Target, a thioesterase family protein from Micrococcaceae: MSPTEVPEHAFTCELQVRWSDQDVNEHVNNSRILTLTEEARVQATKAWTGVVPDARVVRALNVSFEHPIHYGPALIAHVWISRIGTSSFTFSHTLSQDGVRCAYIEATVVTIDPETKQSRPLSDQLRAALVPQLAAESVTGPGN

Starting binder, a nanobody (VHH): EVQLVESGGGLVQAGGSLRLSCVASGITFTRHPYAWYRQPPGNERDWVATIYGSGTVLADSVKGRFTVSRDNAKNTLYLQMNSLEPEDTATYYCWDQRNPIWGQGTLVTVSS

This is the structural model for those sequences.
């Protein structure tokens, strides 16, 4: 039940797996999967806001590794937003190869002031960019 | 396939008004979130406003002076700019947040 349905509007990108990302079992190492996942949410944020993300830190990370990821087949990420708080928000990601979901990741991030390193409220721009990315029933019935 | 074409830019004196248009061709205009950005000469693009569904959010620097709206029948996004100041001088871009794609931009010059 951890895997939820991917919203139709989810940001989609291909992540580049290198042969050297694999361990001796020919599986992409779990730490490399998390690095690739971060790349996906950076790309998603840039797509949603038009700019490279400002300072933020990961507060919590929940990961389900469902199938091994390999070098060779295209690794497709889908990214959307599952929660928006005052100074935090949660990314949902699926990583898939050959139509098979290999991992589901939730990452809760906190926006920070780069000088003080303290959390700060989401800017209006960021909040406005994130709201359309929430998983909602509206993505299944696009009206006009 | 999807294209955004901005228009309505030009030269205007401080205190004046201008209305920018962004015509979207291609897919589902009404389901996509749109934004206006501007790029002042020699600077990075700055966010101006976002519209999604019936909701709008504007940057603090333009609140009370600018409004954003859309006409779904014409697949057109508008930016109404009032009380223009020289610091509003920029190339203004329309942004389809879900595609994502930028328009080509329209130049607004505000003279003092």
């Amino acid at each position: 039940m951890s895997p939820t349905e991917v919203p139709e509007h989810a940001f989609t990108c291909e992540l580049q797996v290198r042969w050297s990302d694999q361990d001796v079992n020919e599986h992409v190492n779990n730490s490399r999967i998390l690095t690739l996942t971060e790349e996906a949410r950076v790309q998603a944020t840039k797509a949603w806001t038009g700019v490279v993300p400002d300072a933020r830190v990961v507060r919590a990370l929940n990961v389900s590794f469902e199938h091994p990821i390999h070098y060779g087949p295209a690794l497709i990420a889908h990214v959307w937003i599952s929660r928006i708080g005052t100074s935090s928000f949660t990314f949902s990601h699926t990583l898939s190869q050959d139509g098979v979901r290999c991992a589901y990741i939730e990452a809760t991030v906190v926006t920070i002031d780069p000088e003080t390193k303290q959390s700060r409220p989401l800017s209006d721009q960021l909040r406005a960019a994130l709201v359309p990315q929430l998983a909602a029933e509206s993505v299944t019935g696009p009206g006009n | 396939e999807v294209q955004l074409v901005e228009s309505g830019g030009g030269l205007v004196q401080a205190g004046g008004s201008l209305r920018l248009s962004c015509v979207a061709s291609g897919i589902t205009f009404t389901r996509h979130p749109y934004a206006w950005y501007r790029q002042p000469p020699g600077n990075e693009r700055d966010w101006v406003a976002t519209i999604y569904g019936s909701g709008t959010v504007l940057a603090d620097s333009v609140k009370g002076r600018f409004t954003v709206s859309r006409d779904n029948a014409k697949n057109t996004l508008y930016l109404q700019m009032n009380s223009l100041e020289p610091e509003d001088t920029a190339t203004y871009y329309c942004w389809d947040q879900r595609n994502p794609i930028w328009g080509q931009g329209t130049l607004v010059t505000v003279s003092s």

The site centred on two helical stretches of the target, A47 to T49 and D124 to Q133, with target H9 on a nearby loop. Numbering is sequential along each chain, not by an antibody scheme. Structures and binding outcomes alike were computed, and none was checked by experiment.

At the start, binder P33 (CDR1) and Y52 (CDR2) lay against target P132, while binder T50 and V57 covered target A128. From CDR3, W95 and P100 met target A47, Q97 spanned target W48 and A129, and R98 reached target H9 and the backbone of target P132. The framework also took part: binder W47 rested on target D124 and Q125, binder Y37 hydrogen-bonded to target Q125 and the target T49 backbone, and binder K63 formed a salt bridge with target D124, close to the like charge of binder D60.

Step 1 was T30L/R31Q/W95L. With these edits, predicted binding came out weaker than for the parent (the best design so far, here the start). In CDR1, T30 had made no stable contact and R31 had only grazed target E8, whereas W95 had covered target A47 and G50. The variant could not be placed reliably on the target. Such small target residues leave a flat surface that suits a broad indole, so shrinking it to leucine was a plausible cause, though the edits were not separated. The parent stayed.

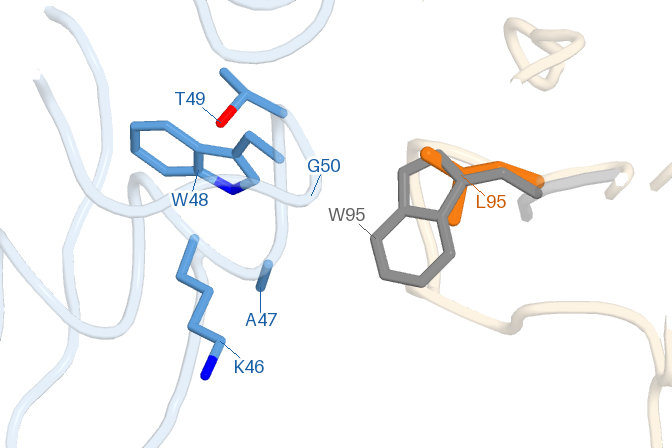
W95L beside target A47, W48, T49 and G50, with the old side chain in gray, the new one in orange and target residues in blue. Throughout, dashed lines are the polar contacts of just the one model drawn; the text follows the consensus of the predictions, so the two can differ.

Step 2 was V57W, in CDR2. If tested, it would be expected to come out ahead of the parent. Valine had touched only target A128; tryptophan kept that contact and extended to target V131, one helical turn along. Burying more of this nonpolar helix face probably outweighed the losses elsewhere: the hydrogen bond from binder Y37 to target Q125, and the contacts of binder W95 with target G50 and binder P100 with target A47. V57W was carried forward.

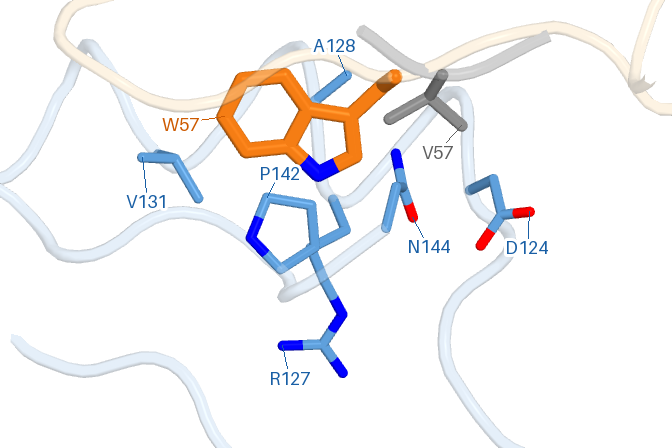
V57W with target D124, R127, A128 and V131.

Step 3, W57Q/Q97W/R98N, pushed predicted binding sharply downward. No dependable binding geometry emerged, so only the old contacts could be read. Glutamine replaced the ring covering target A128 and V131, tryptophan replaced the amide bonded to the target A129 backbone, and a short asparagine replaced the arginine that had reached both target H9 and the target P132 backbone. Any of these could have mattered, and none was kept.

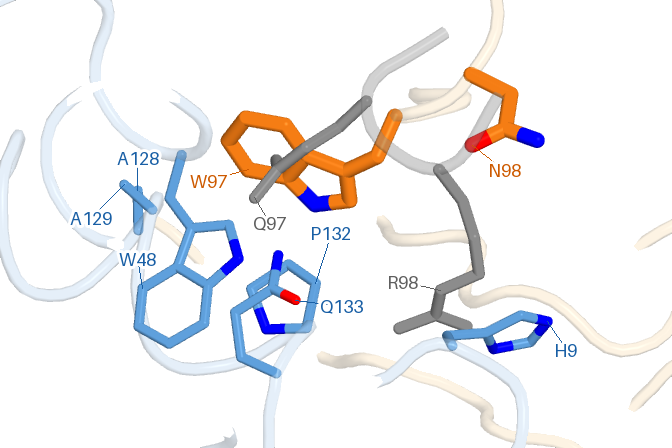
Q97W and R98N among target H9, W48, A129, P132 and Q133.

Step 4 was G53K/T56I/P100Q, and its modelled consequence for complex formation was a gain. None of the old residues had held a stable contact in the parent. In CDR2, K53 now lay against target V139 and I56 brushed target N144, both in the C-terminal tail. In CDR3, Q100 settled on target A47, and W95 regained target G50. Longer side chains seemed to widen the interface at both edges, but no single edit could be credited. This variant became the parent.

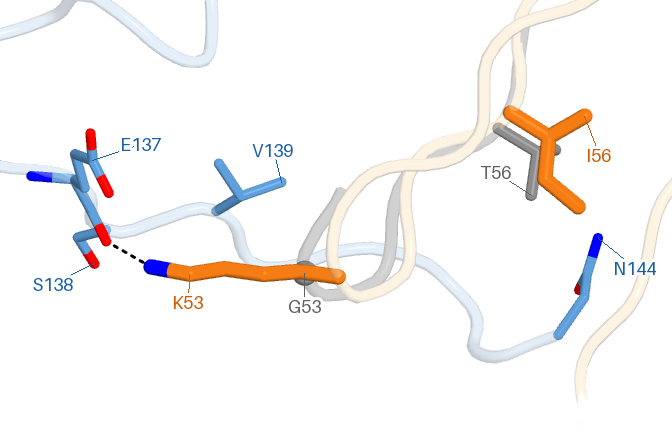
G53K and T56I near target E137, S138, V139 and N144.

Step 5, S54A/L58K/Q100D, was classed by the prediction as strongly affinity-lowering. Binder S54 had only skimmed target V139 and N144, and binder L58 target D124, while Q100 had rested on target A47. The variant's position on the target was uncertain. Aspartate is shorter than glutamine and costly to strip of water against an alanine, which may have hurt. Lysine near the acidic target D124 looked complementary, but any benefit did not rescue the combination. The parent was retained.

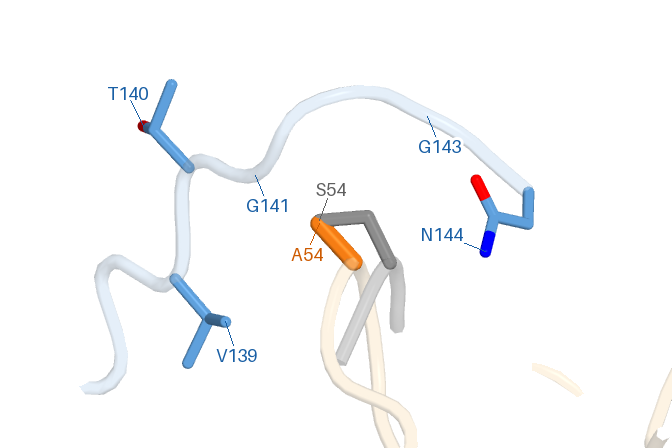
S54A, with the variant laid onto the parent's pose, near target V139, T140, G141, G143 and N144.

Step 6 was S54Y/I56T/Q97F. With this set, computed binding came out far weaker than for the parent. The binder shifted on the target. Its Y54 lay along target L134, A135 and A136 and hydrogen-bonded to the target A136 backbone, while T56 made no lasting contact. Binder Q97 had leaned on target W48 and bonded to the backbones of target W48 and A129; phenylalanine, whose side chain cannot make such bonds, sat on target P132 instead.

Binder W47 gained target A128 and binder W57 gained target R127, but binder Y37, T50 and Y52 lost their holds on target T49, A128 and P132, respectively. The new contacts apparently did not repay the disruption at the centre of the site, and the edits were dropped.

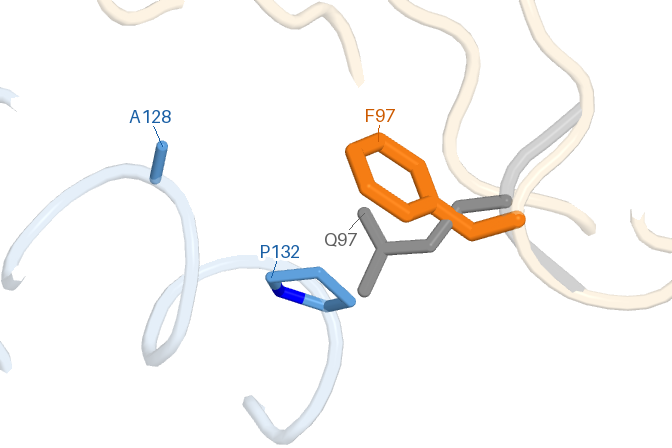
Q97F with target A128 and P132, the old binder laid onto the new pose.

Step 7 was I56T alone. If tested, it would be expected to finish about level with the parent. The light touch of isoleucine on target N144 disappeared, and threonine found no replacement. That contact therefore seemed dispensable, which pointed to S54Y, Q97F or both as the source of the loss in step 6. The parent kept I56.

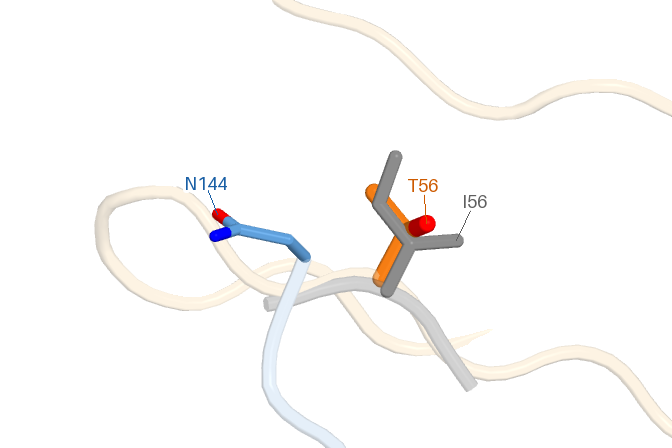
I56T next to target N144.

Step 8, P33Y/W57F/L58Y, drove modelled binding steeply down. In the parent, P33 had sat against target P132, W57 had covered target A128 and V131, and L58 had just reached target D124. No trustworthy arrangement was found for the variant. Tyrosine might have crowded target P132, and phenylalanine might have covered less of the helix than tryptophan. Binder L58 had also been replaced in step 5, so a role for it could not be excluded. The parent was unchanged.

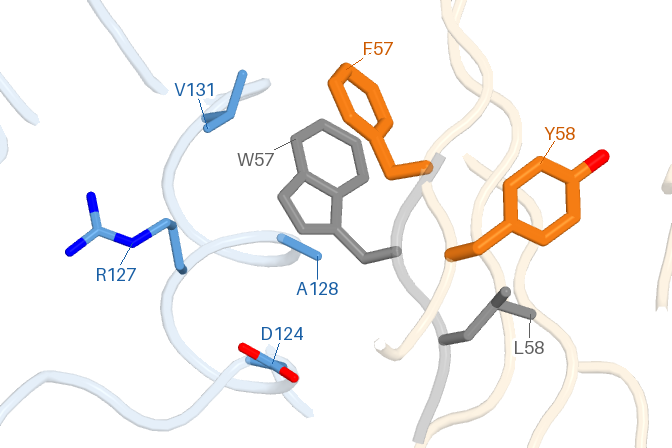
W57F and L58Y beside target D124, R127, A128 and V131.

Step 9 was K53M, and it made no clear difference to predicted complex formation. Lysine had lain against target V139, whereas methionine only grazed target T140. Neither the positive charge nor that particular contact appeared essential, although both residues are long and flexible, so a benefit over the original glycine remained possible. K53 stayed.

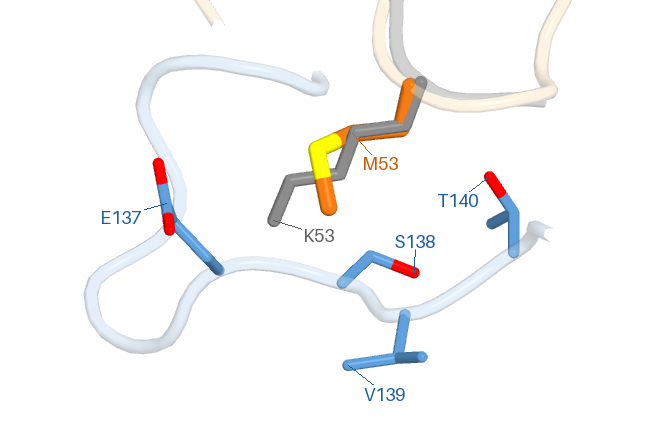
K53M with target E137, S138, V139 and T140.

Step 10, P33A in CDR1, was predicted to be affinity-enhancing. Alanine rested on target P132 just as proline had, so the direct contact did not explain the gain. Elsewhere, binder Q97 acquired a hydrogen bond to target Q133. Removing the proline ring frees the backbone and trims the side chain, which may have let the neighbouring loops seat better on the helix. P33A was carried forward.

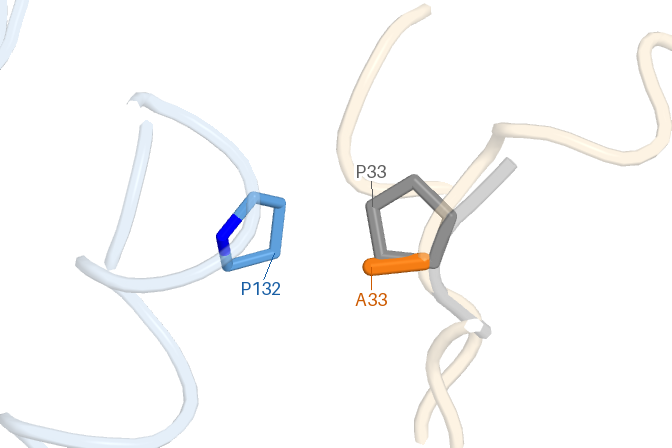
P33A against target P132.

Step 11 was W95T. With this edit, predicted binding came out much weaker than for the parent. The tryptophan, at the base of CDR3, had been lying across target A47, W48 and T49, and without it the binder had no well-defined placement. A small, polar, branched side chain presumably could not cover that surface, and the indole may also have supported the loop. This fitted the suspicion about leucine in step 1. W95 was retained.

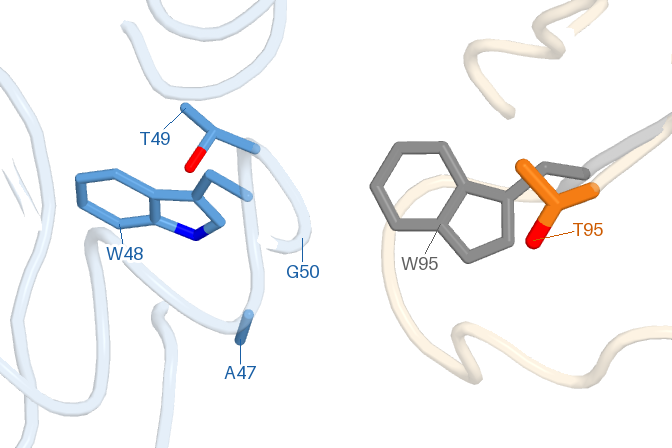
W95T, with the variant laid onto the parent's pose, beside target A47, W48, T49 and G50.

Step 12 was Y52S, in CDR2. If tested, it would be expected to fall far behind the parent. The tyrosine had covered target V131 and P132, and the serine variant gave no reliable complex. Aromatic rings stack well against proline and shield nearby nonpolar surface. Serine kept a hydroxyl but had neither the ring nor the reach, which probably accounted for the loss. Y52 stayed.

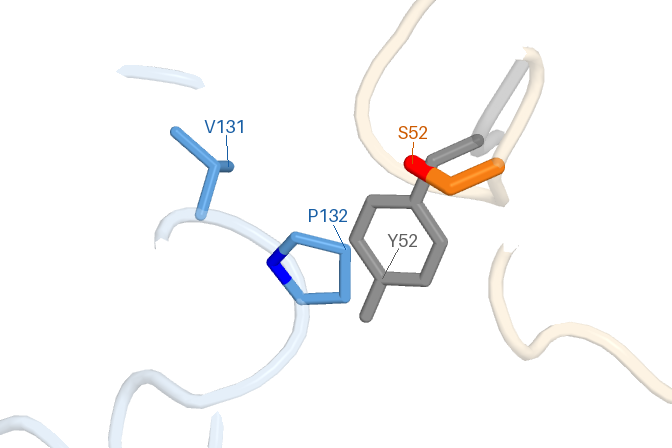
Y52S with target V131 and P132.

Step 13, T28D/Y34L/G55L, moved computed binding upward. Positions 28 and 34 in CDR1 had no consistent target contact before or after, and L55 in CDR2 added only a glancing one with target V131. The unedited binder R31 formed a salt bridge with target E8. The edited residues' own contacts explained little; an effect on loop shape was possible, but could not be assigned to any one edit. All three entered the parent.

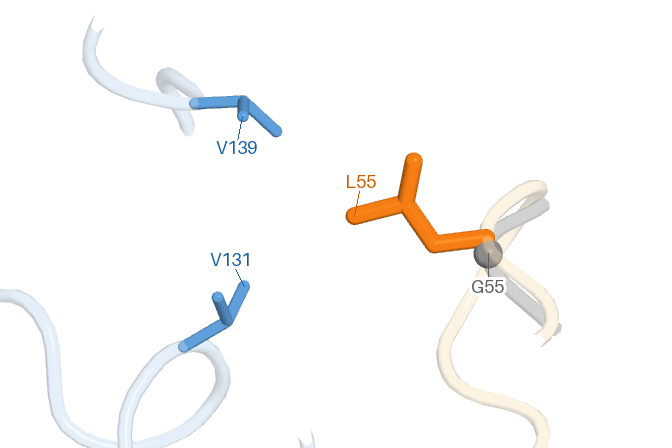
G55L near target V131 and V139.

Step 14 was T30S, and the modelled effect on complex formation was about nil. Neither threonine nor serine engaged the target from this CDR1 position. The salt bridge between binder R31 and target E8 was lost, however, without evident cost. Exposed ion pairs compete with water and often contribute little, so this one seemed unlikely to be the main source of the gain in step 13. The parent kept T30.

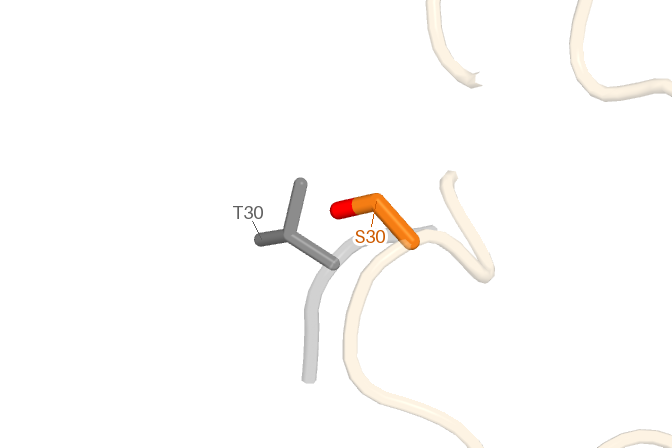
T30S, with no target residue close enough to be drawn.

Step 15, S54D, was rated as roughly affinity-preserving in the prediction. In this parent, S54 in CDR2 no longer touched the target consistently, and neither did aspartate. The added charge probably faced solvent, where it would be tolerated without helping. The edit was not adopted.

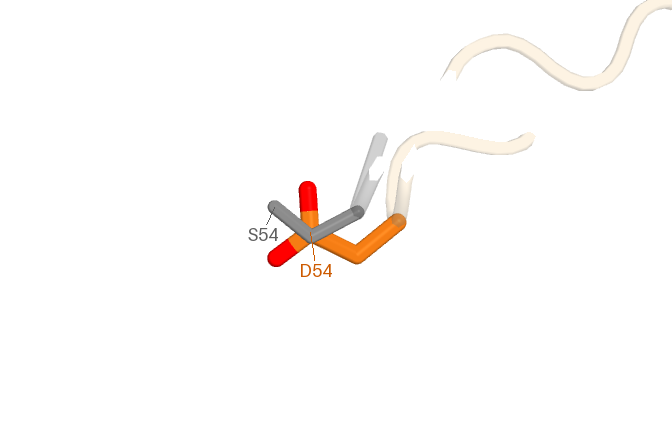
S54D, shown without target residues because none lay near enough.

The best design overall came from step 13 and was predicted to bind far better than the start. It carried T28D/P33A/Y34L/G53K/G55L/T56I/V57W/P100Q.

Final sequence: EVQLVESGGGLVQAGGSLRLSCVASGIDFTRHALAWYRQPPGNERDWVATIYKSLIWLADSVKGRFTVSRDNAKNTLYLQMNSLEPEDTATYYCWDQRNQIWGQGTLVTVSS

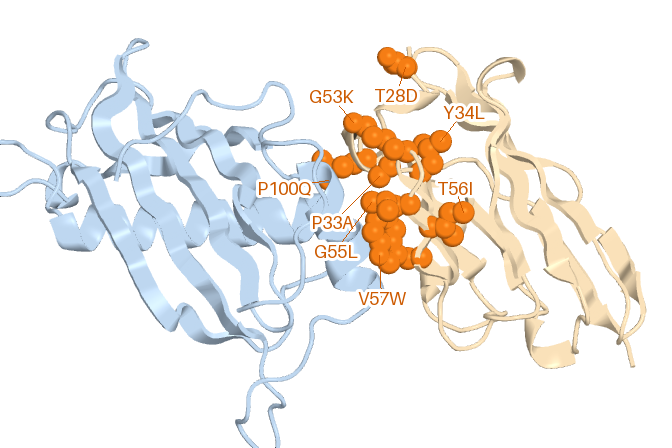
The whole final complex, with the target in pale blue, the binder in pale orange and the side chains that differ from the start as orange spheres.

Above all, the predictions favored aromatic cover for the nonpolar helix face formed by target A128, V131 and P132: tryptophan at binder position 57 and tyrosine at 52, with a small alanine at 33 and T50 alongside. In CDR3 they favored keeping tryptophan at 95, although it was not among the final model's steady contacts and its role may be partly structural. Glutamine at 97 appeared well suited to linking the two helical stretches, through the backbones of target W48 and A129 and through target Q133, though it was only ever replaced along with other edits. Binder R98 on target H9 and binder Q100 on target A47 had similarly indirect support. Framework W47 and K63 remained at target D124 and were never varied.

The rim was more permissive. Single edits at binder positions 30, 53, 54 and 56 changed predicted binding little, and the final salt bridges from binder R31 to target E8 and from binder K53 to target E137 were not shown to be necessary. The predictions argued against shrinking binder Y52 or W95 and, less directly, against shrinking W57, putting bulky aromatics at 33 or 97, placing an acid at 100, or gaining contacts at the rim at the price of the central hold on the helix.